An exposed strand poses a double chemical problem: its backbone needs hydrogen-bond partners, while its greasy side chains need cover. On this bacterial methyltransferase domain-containing protein, a binder must also accommodate charged residues close by. All binding outcomes here are predictions drawn from modeled complexes, and neither they nor the structures are measured.

The target: MATLEFGEEGARQVERTYATPDVVAQRAQVLALLAPQAGERVLDIGSGPGYLAESIADAVGPTGAVHGLDPSEAMNALAKARCTSRPWVHIQ

The starting nanobody: QVQLQESGGGLVQAGGSLRLSCAASGRSISNYVLGWFRQAPGKEREFVAAVGWSDGITYNADSVKGRFTISRDNAKNTVSLQMNSLKPEDTAVYYCAAWGPLVKLDSPDIYWGQGTQVTVSS

Folding the sequences together gives this model.
């Protein structure tokens, strides 16, 4: 089981990594290829801190769903926080 | 084409165990995420567990963490689900599946098995 605690500096490090231009561009390319549409249900294995799940959630909207899965409890906590306003995102 | 066939379902008392197996044929499954979904009467099909293709990283639904263990054997082209501490709410048809790491659930990009019934009596 991954540790349940993730310090404020660890969360900032994850944010710095996932906000870099190369990672943002990769995520945009993945979204273009997936082409999620309103109402669709998507499974994201290895969802990490939830950046991709958040983007997919905005595209599928509240009539769809995003299921994000990651073995790290720390990553799941970040993903849940990121997606808290989107109840159609289910992080496990 | 990948064809998936489940086995090992049945009736078990609460607290008991079952081991499901899924055999793949048609072509190698070494490049797919393998996993299990289940569907209880009157409910939507839901994710249970998955295992990645490269370093054996496993993913579990919160409802089964600590009770179910997924494993794969690429040489035998199989995936298994060990289900311990079974509860009546685990009653469902269990489906084996193979897919890429990001997939639309309703698309033909997921290969599905036929399903095997698991019934947990109280």
């Amino acid at each position: 089981m991954a540790t349940l605690e993730f310090g404020e500096e660890g969360a900032r490090q994850v944010e710095r990594t996932y906000a870099t231009p190369d990672v943002v561009a990769q995520r945009a390319q993945v979204l273009a290829l997936l082409a999620p549409q309103a109402g669709e249900r998507v499974l994201d294995i290895g969802s990490g801190p939830g950046y991709l799940a958040e983007s997919i959630a905005d595209a599928v909207g509240p009539t769809g769903a995003v299921h994000g899965l990651d073995p790290s409890e720390a990553m799941n906590a970040l993903a849940k926080a990121r997606c808290t306003s989107r109840p159609w995102v289910h992080i496990q | 084409q990948v064809q998936l066939q489940e086995s090992g379902g049945g009736l078990v008392q609460a607290g008991g165990s079952l081991r499901l197996s899924c055999a793949a044929s048609g072509r190698s499954i070494s490049n797919y995420v393998l996993g299990w979904f289940r569907q209880a009467p009157g409910k939507e099909r839901e994710f249970v567990a998955a295992v990645g293709w490269s370093d054996g990283i496993t993913y579990n639904a919160d409802s089964v963490k600590g009770r179910f263990t997924i494993s794969r054997d690429n040489a035998k082209n199989t995936v298994s689900l060990q289900m311990n501490s079974l509860k009546p709410e685990d009653t469902a048809v269990y489906y084996c599946a193979a897919w890429g790491p990001l997939v639309k659930l309703d698309s033909p990009d997921i290969y599905w098995g036929q399903g095997t019934q698991v019934t947990v009596s109280s």

Numbering runs sequentially along each chain rather than following an antibody scheme. The binder's CDR3 loop lies along the strand, with Pro101, Val103 and Leu105 bonding backbone to backbone with target Ile45, Leu43 and Arg41, respectively. Each variant mutates the working design, the best binder so far, and is compared with it.

## Variant 1: Along CDR3

Q: What does Pro101→Leu + Val103→Ile + Lys104→Ser do?

A: Predicted affinity falls sharply, and no reliable binding arrangement emerges. Binder Lys104 normally forms a salt bridge with target Glu40 and hydrogen bonds to the backbone of target Leu34 and Ala35. Serine is probably too short to substitute, though all three mutations may contribute.

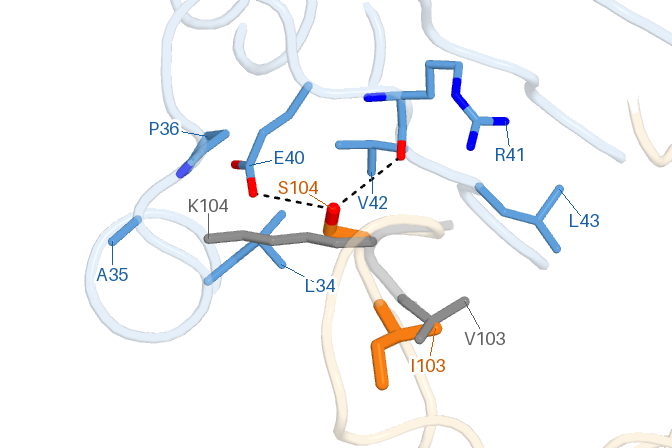
Lys104→Ser and Val103→Ile, with old side chains gray, new ones orange, and target residues, including Leu34, Glu40 and Leu43, blue. The close-ups each come from a single predicted structure, whose polar contacts are dashed; the discussion ignores those that don't recur across predictions.

## Variant 2: Two hydrophobic side chains

Q: How does Val103→Trp + Lys104→Leu fare?

A: It scores far below the working design, with no dependable placement. Leucine cannot make lysine's polar bonds, and tryptophan may crowd the backbone pairing with target Leu43.

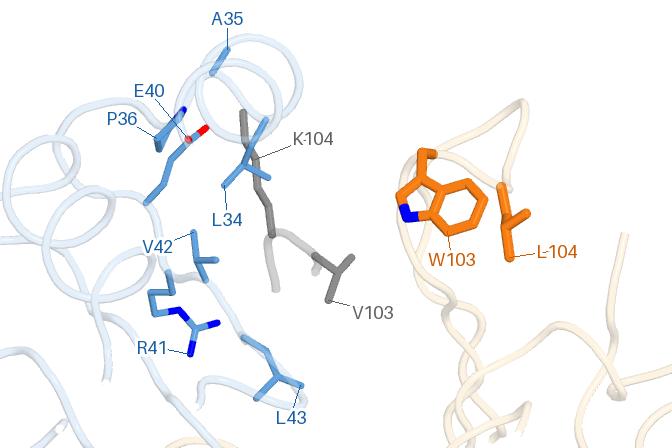
Val103→Trp and Lys104→Leu, overlaid on the earlier pose near target Leu34, Glu40 and Leu43.

## Variant 3: An amide and an isomer

Q: What follows from Lys104→Gln + Leu105→Ile?

A: The pair is predicted to destabilize the complex greatly, leaving its geometry uncertain. Glutamine can donate hydrogen bonds but offers target Glu40 no charge. Isoleucine branches nearer the backbone, which may disturb packing against target Arg41 and Leu43.

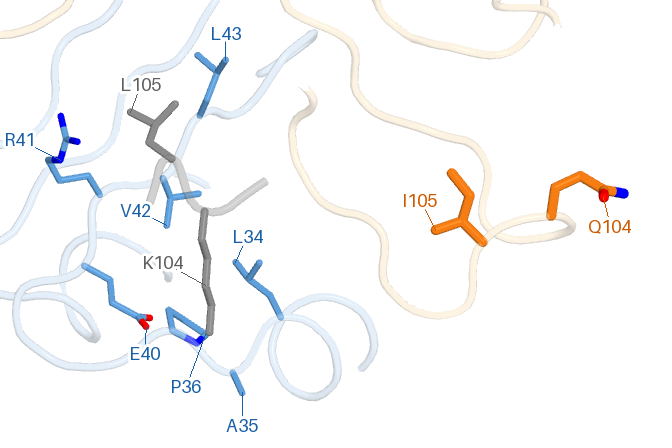
Lys104→Gln and Leu105→Ile, overlaid on the earlier pose beside target Glu40, Arg41 and Leu43.

## Variant 4: The loop's charges

Q: What happens with Lys104→Leu + Asp106→Ala?

A: Predicted affinity drops steeply. The mutations remove the partners of both target Glu40 and Arg41, and losing these salt bridges may explain why the binder finds no clear position.

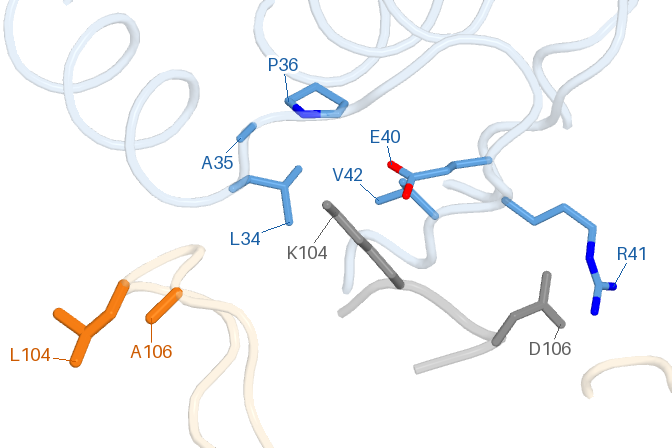
Lys104→Leu and Asp106→Ala, overlaid on the earlier pose by target Glu40 and Arg41.

## Variant 5: Positions 50 and 104

Q: Where does Ala50→Ile + Lys104→Met land?

A: Far below the working design, without a trustworthy pose. Methionine approximates lysine's length but lacks its charged tip, hinting that reach alone is insufficient. Binder Ala50 only grazes target Ile45, however, and isoleucine could bring its own trouble.

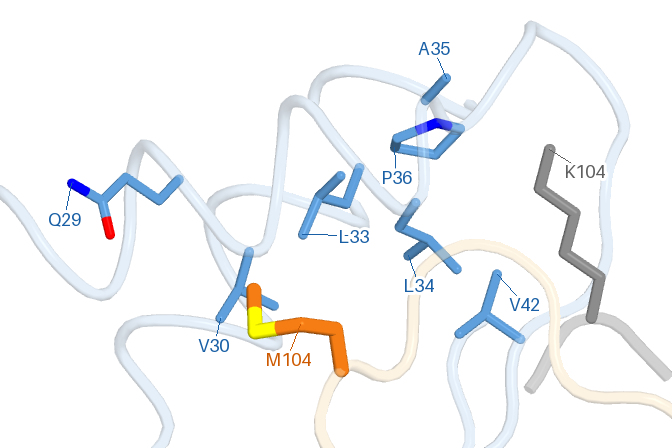
Lys104→Met, overlaid on the earlier pose near target Leu34, Ala35 and Pro36.

## Variant 6: Size and reach

Q: How does Ala50→Val + Leu102→Met + Asp106→Glu compare?

A: Predicted affinity falls a long way, and the new contacts cannot be read reliably. Binder Leu102 sits against target Leu34, Asp44 and Leu52, while Asp106 pairs with target Arg41. Every charge survives, so side-chain shape may be the problem.

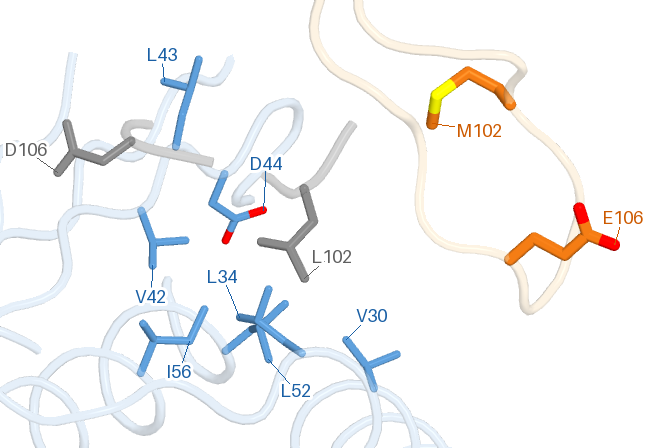
Leu102→Met and Asp106→Glu, overlaid on the earlier pose with target Leu34, Asp44 and Leu52.

## Variant 7: Positions 102, 104 and 105

Q: What comes of Leu102→Ile + Lys104→Gly + Leu105→Ser?

A: Strong destabilization is predicted, with no settled pose. Glycine removes the side chain that reaches target Glu40, and serine probably gives target Leu43 less cover than leucine does.

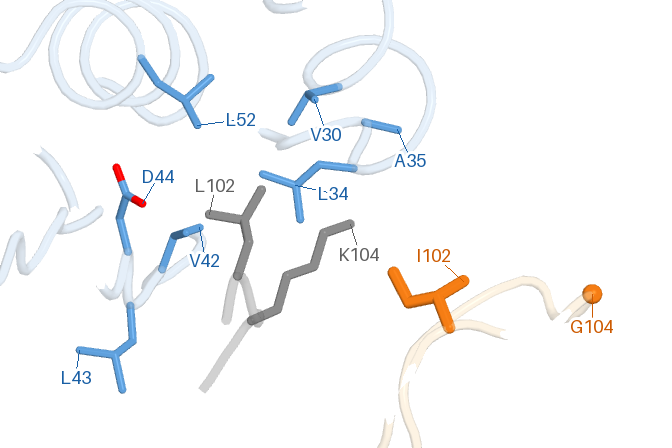
Leu102→Ile and Lys104→Gly, overlaid on the earlier pose near target Leu34, Ala35 and Leu52.

## Variant 8: Two smaller side chains

Q: What does Ile57→Thr + Leu102→Val do?

A: Predicted affinity rises, and both mutations enter the working design. Binder Thr57 still meets target Pro71, and Val102 retains leucine's contacts with target Leu34, Asp44 and Leu52. Elsewhere, binder Phe47 and Tyr59 gain contact with target Ile45 and Gly46, respectively. The smaller residues may let the surfaces settle together, but neither can take sole credit.

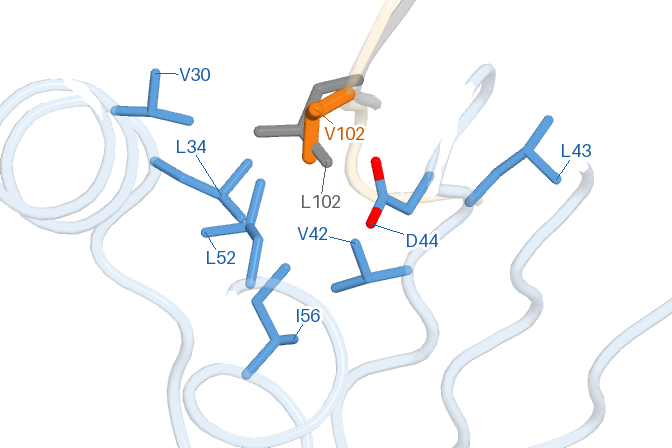
Leu102→Val among target Leu34, Asp44 and Leu52.

## Variant 9: A ring and two charges

Q: How does Tyr59→Leu + Lys104→Asn + Asp106→Met fare?

A: It scores far below the new working design and cannot be placed with confidence. Binder Tyr59 spreads across target Ile45, Gly46, Leu69, Asp70 and Pro71, a patch leucine probably cannot span. Both of CDR3's salt-bridging charges also disappear.

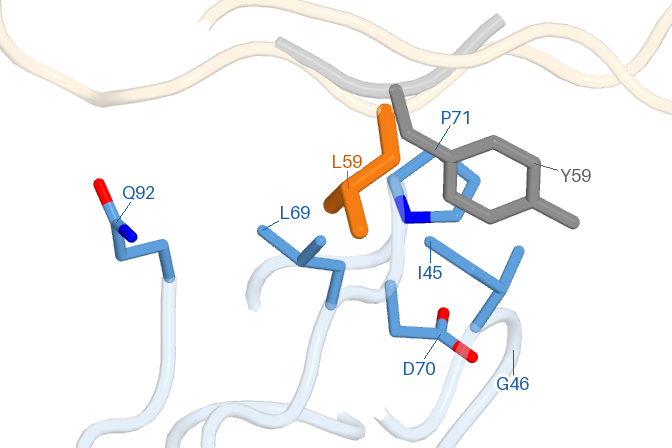
Tyr59→Leu, overlaid on the earlier pose against target Ile45, Leu69 and Pro71.

## Variant 10: Three larger side chains

Q: What happens with Ala50→Val + Tyr59→Trp + Val103→Ile?

A: Predicted affinity plunges. The original residues lie near target Ile45 or Leu43, so extra bulk may obstruct strand pairing, although there is no reliable pose to confirm it.

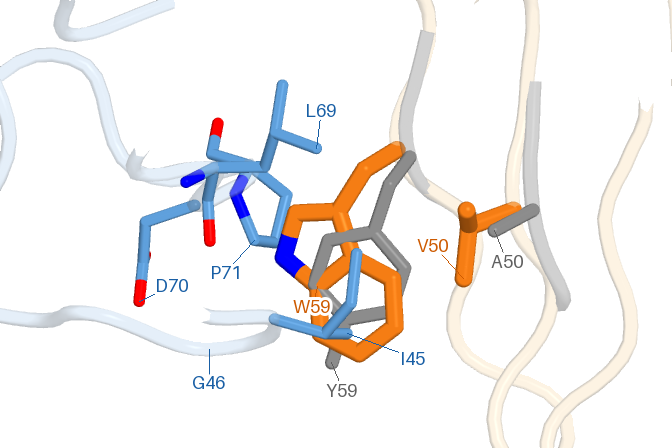
Tyr59→Trp and Ala50→Val, overlaid on the earlier pose near target Ile45, Leu69 and Pro71.

## Variant 11: Positions 57 and 106

Q: What is the effect of Thr57→Ile + Asp106→Gln?

A: The complex is predicted to be much less stable, and its arrangement is unclear. Isoleucine already fits against target Pro71 in the starting binder, so suspicion falls on neutral glutamine, which cannot form the salt bridge to target Arg41.

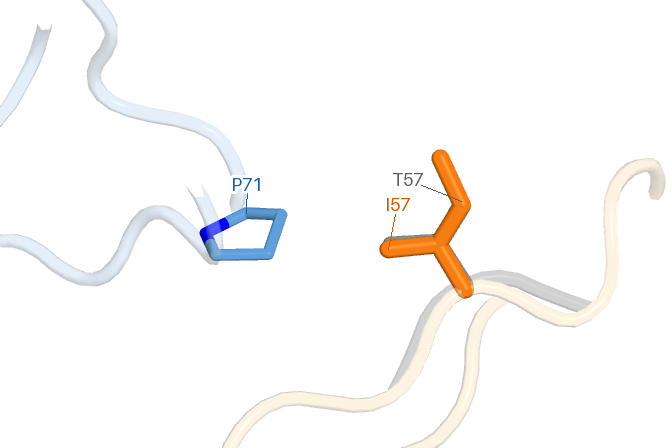
Thr57→Ile beside target Pro71.

## Variant 12: Across CDR2 and CDR3

Q: Where does Tyr59→Leu + Val102→Thr + Asp106→Tyr land?

A: It scores far lower, with no convincing pose. Threonine resembles valine in shape but would bring a hydroxyl near greasy target Leu34 and Leu52. Losing the binder's Tyr59 ring or Asp106 charge could matter as much.

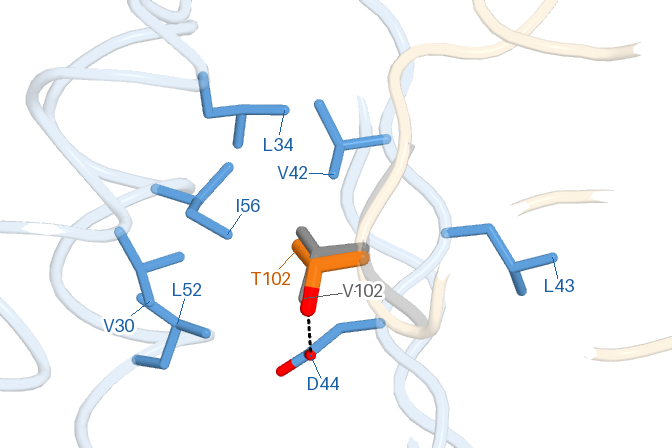
Val102→Thr near target Val30, Leu34 and Leu52.

## Variant 13: Across CDR1 and CDR3

Q: What follows from Asn31→Asp + Trp99→Tyr + Pro101→Ala?

A: Predicted affinity rises sharply, and all three mutations carry forward. Binder Tyr99 covers target Leu43 and Ile45 as tryptophan does, and Ala101 keeps the backbone bond to target Ile45. Binder Val103 now also rests against target Leu43, while Val102 loses contact with target Asp44.

A smaller ring and release from proline's constraint may help the loop fit the strand. Binder position 31 makes no lasting contact before or after, and the individual contributions remain unknown.

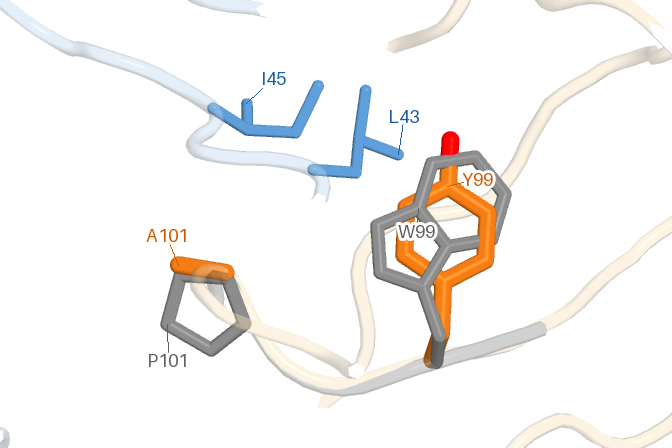
Trp99→Tyr and Pro101→Ala beside target Leu43 and Ile45.

## Variant 14: Positions 99, 102 and 103

Q: How does Tyr99→Asp + Val102→Tyr + Val103→Leu compare?

A: It scores far below the working design. Binder Asp99 loses hold of target Leu43 and Ile45, and Tyr102 moves onto them, leaving valine's place by target Val30, Leu34 and Leu52, perhaps because its ring is too large. Binder Leu103 keeps its backbone bond and reaches target Leu34. Farther away, binder Phe47 and Tyr59 lose some packing, and Asp62 loses its hydrogen bond to target Gln92.

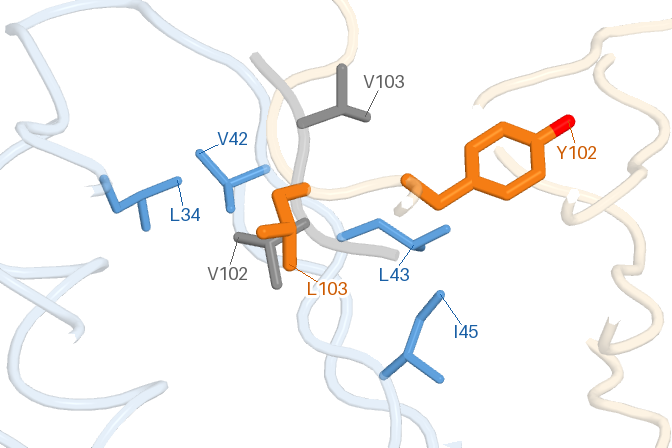
Val102→Tyr and Val103→Leu near target Leu34, Leu43 and Ile45, with the old binder overlaid on the new pose.

## Variant 15: Added hydrophobic surface

Q: What comes of Thr58→Leu + Ala101→Met + Lys104→Phe?

A: Predicted affinity falls heavily. Binder Phe104 lies against target Leu34, Pro36, Glu40 and Val42, but lysine's salt bridge and hydrogen bonds are gone. Met101 adds packing on target Ile45, while position 58 still only brushes target Pro71. Binder Phe47 loses target Leu43 and Ile45, and Val102 trades target Leu52 for Asp44. The added greasy contact apparently cannot repay these losses.

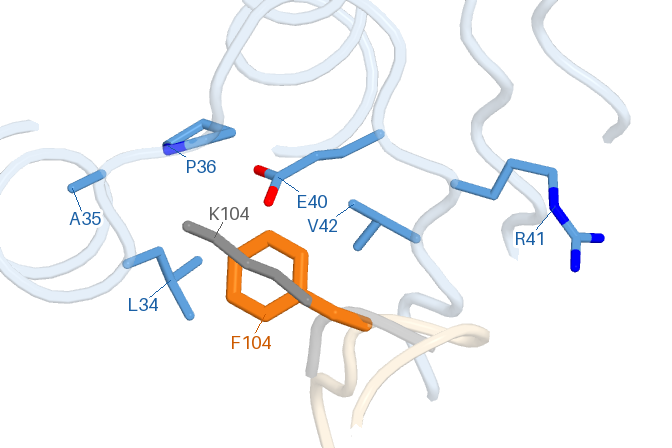
Lys104→Phe among target Leu34, Pro36, Glu40 and Val42.

## Variant 16: A mutation in each loop

Q: What does Ser28→Gly + Gly52→Arg + Pro108→Asp do?

A: The set is predicted to stabilize the complex and joins the working design. Where glycine has no steady contact, binder Arg52 hydrogen bonds to the backbone of target Ile45. That is a plausible contributor, though untested alone. Binder positions 28 and 108 still make no persistent target contact.

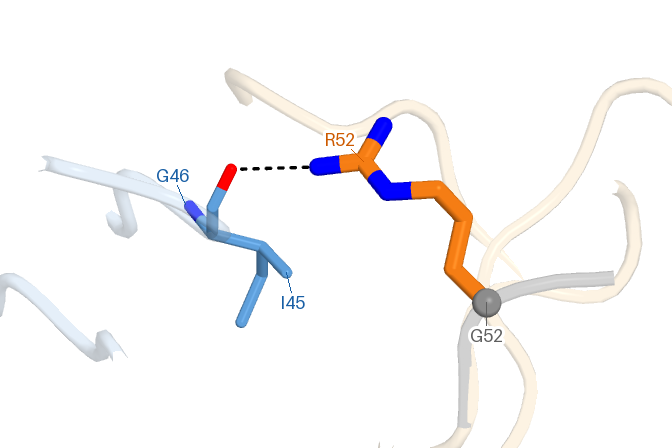
Gly52→Arg beside target Ile45 and Gly46.

## What this target wants

The best design is variant 16, which inherits the mutations of variants 8 and 13. It scores far above the start and has a confidently modeled interface.

Its sequence: QVQLQESGGGLVQAGGSLRLSCAASGRGISDYVLGWFRQAPGKEREFVAAVRWSDGTTYNADSVKGRFTISRDNAKNTVSLQMNSLKPEDTAVYYCAAYGAVVKLDSDDIYWGQGTQVTVSS

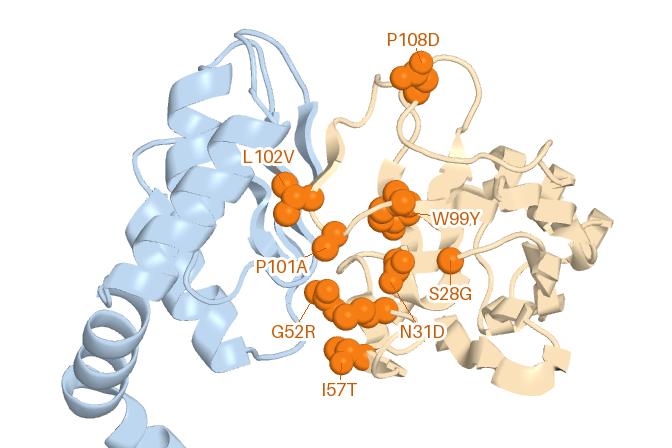
The whole final complex, with the target pale blue, the binder pale orange, and side chains that differ from the start as orange spheres.

The predictions favor a CDR3 that pairs with the target strand through the backbones of Ala101, Val103 and Leu105. A compact hydrophobic residue such as valine suits binder position 102, facing target Val30, Leu34 and Leu52. Binder Phe47, Tyr59 and Tyr99 provide aromatic cover for the patch around target Leu43, Ile45 and Leu69, with Thr57 beside target Pro71.

Polar partners complete the favored interface: binder Lys104 for target Glu40 and nearby backbone, binder Asp106 and Glu44 for target Arg41, binder Asp62 for target Gln92, and binder Arg52 for the backbone of target Ile45.

Every variant replacing binder Lys104, Asp106, Tyr59 or Val103 scores far lower, although always alongside other mutations. With that caveat, the predictions favor keeping those residues and avoiding bulky rings at binder positions 102 and 103, an acid at 99, or the exchange of a salt bridge for more greasy surface.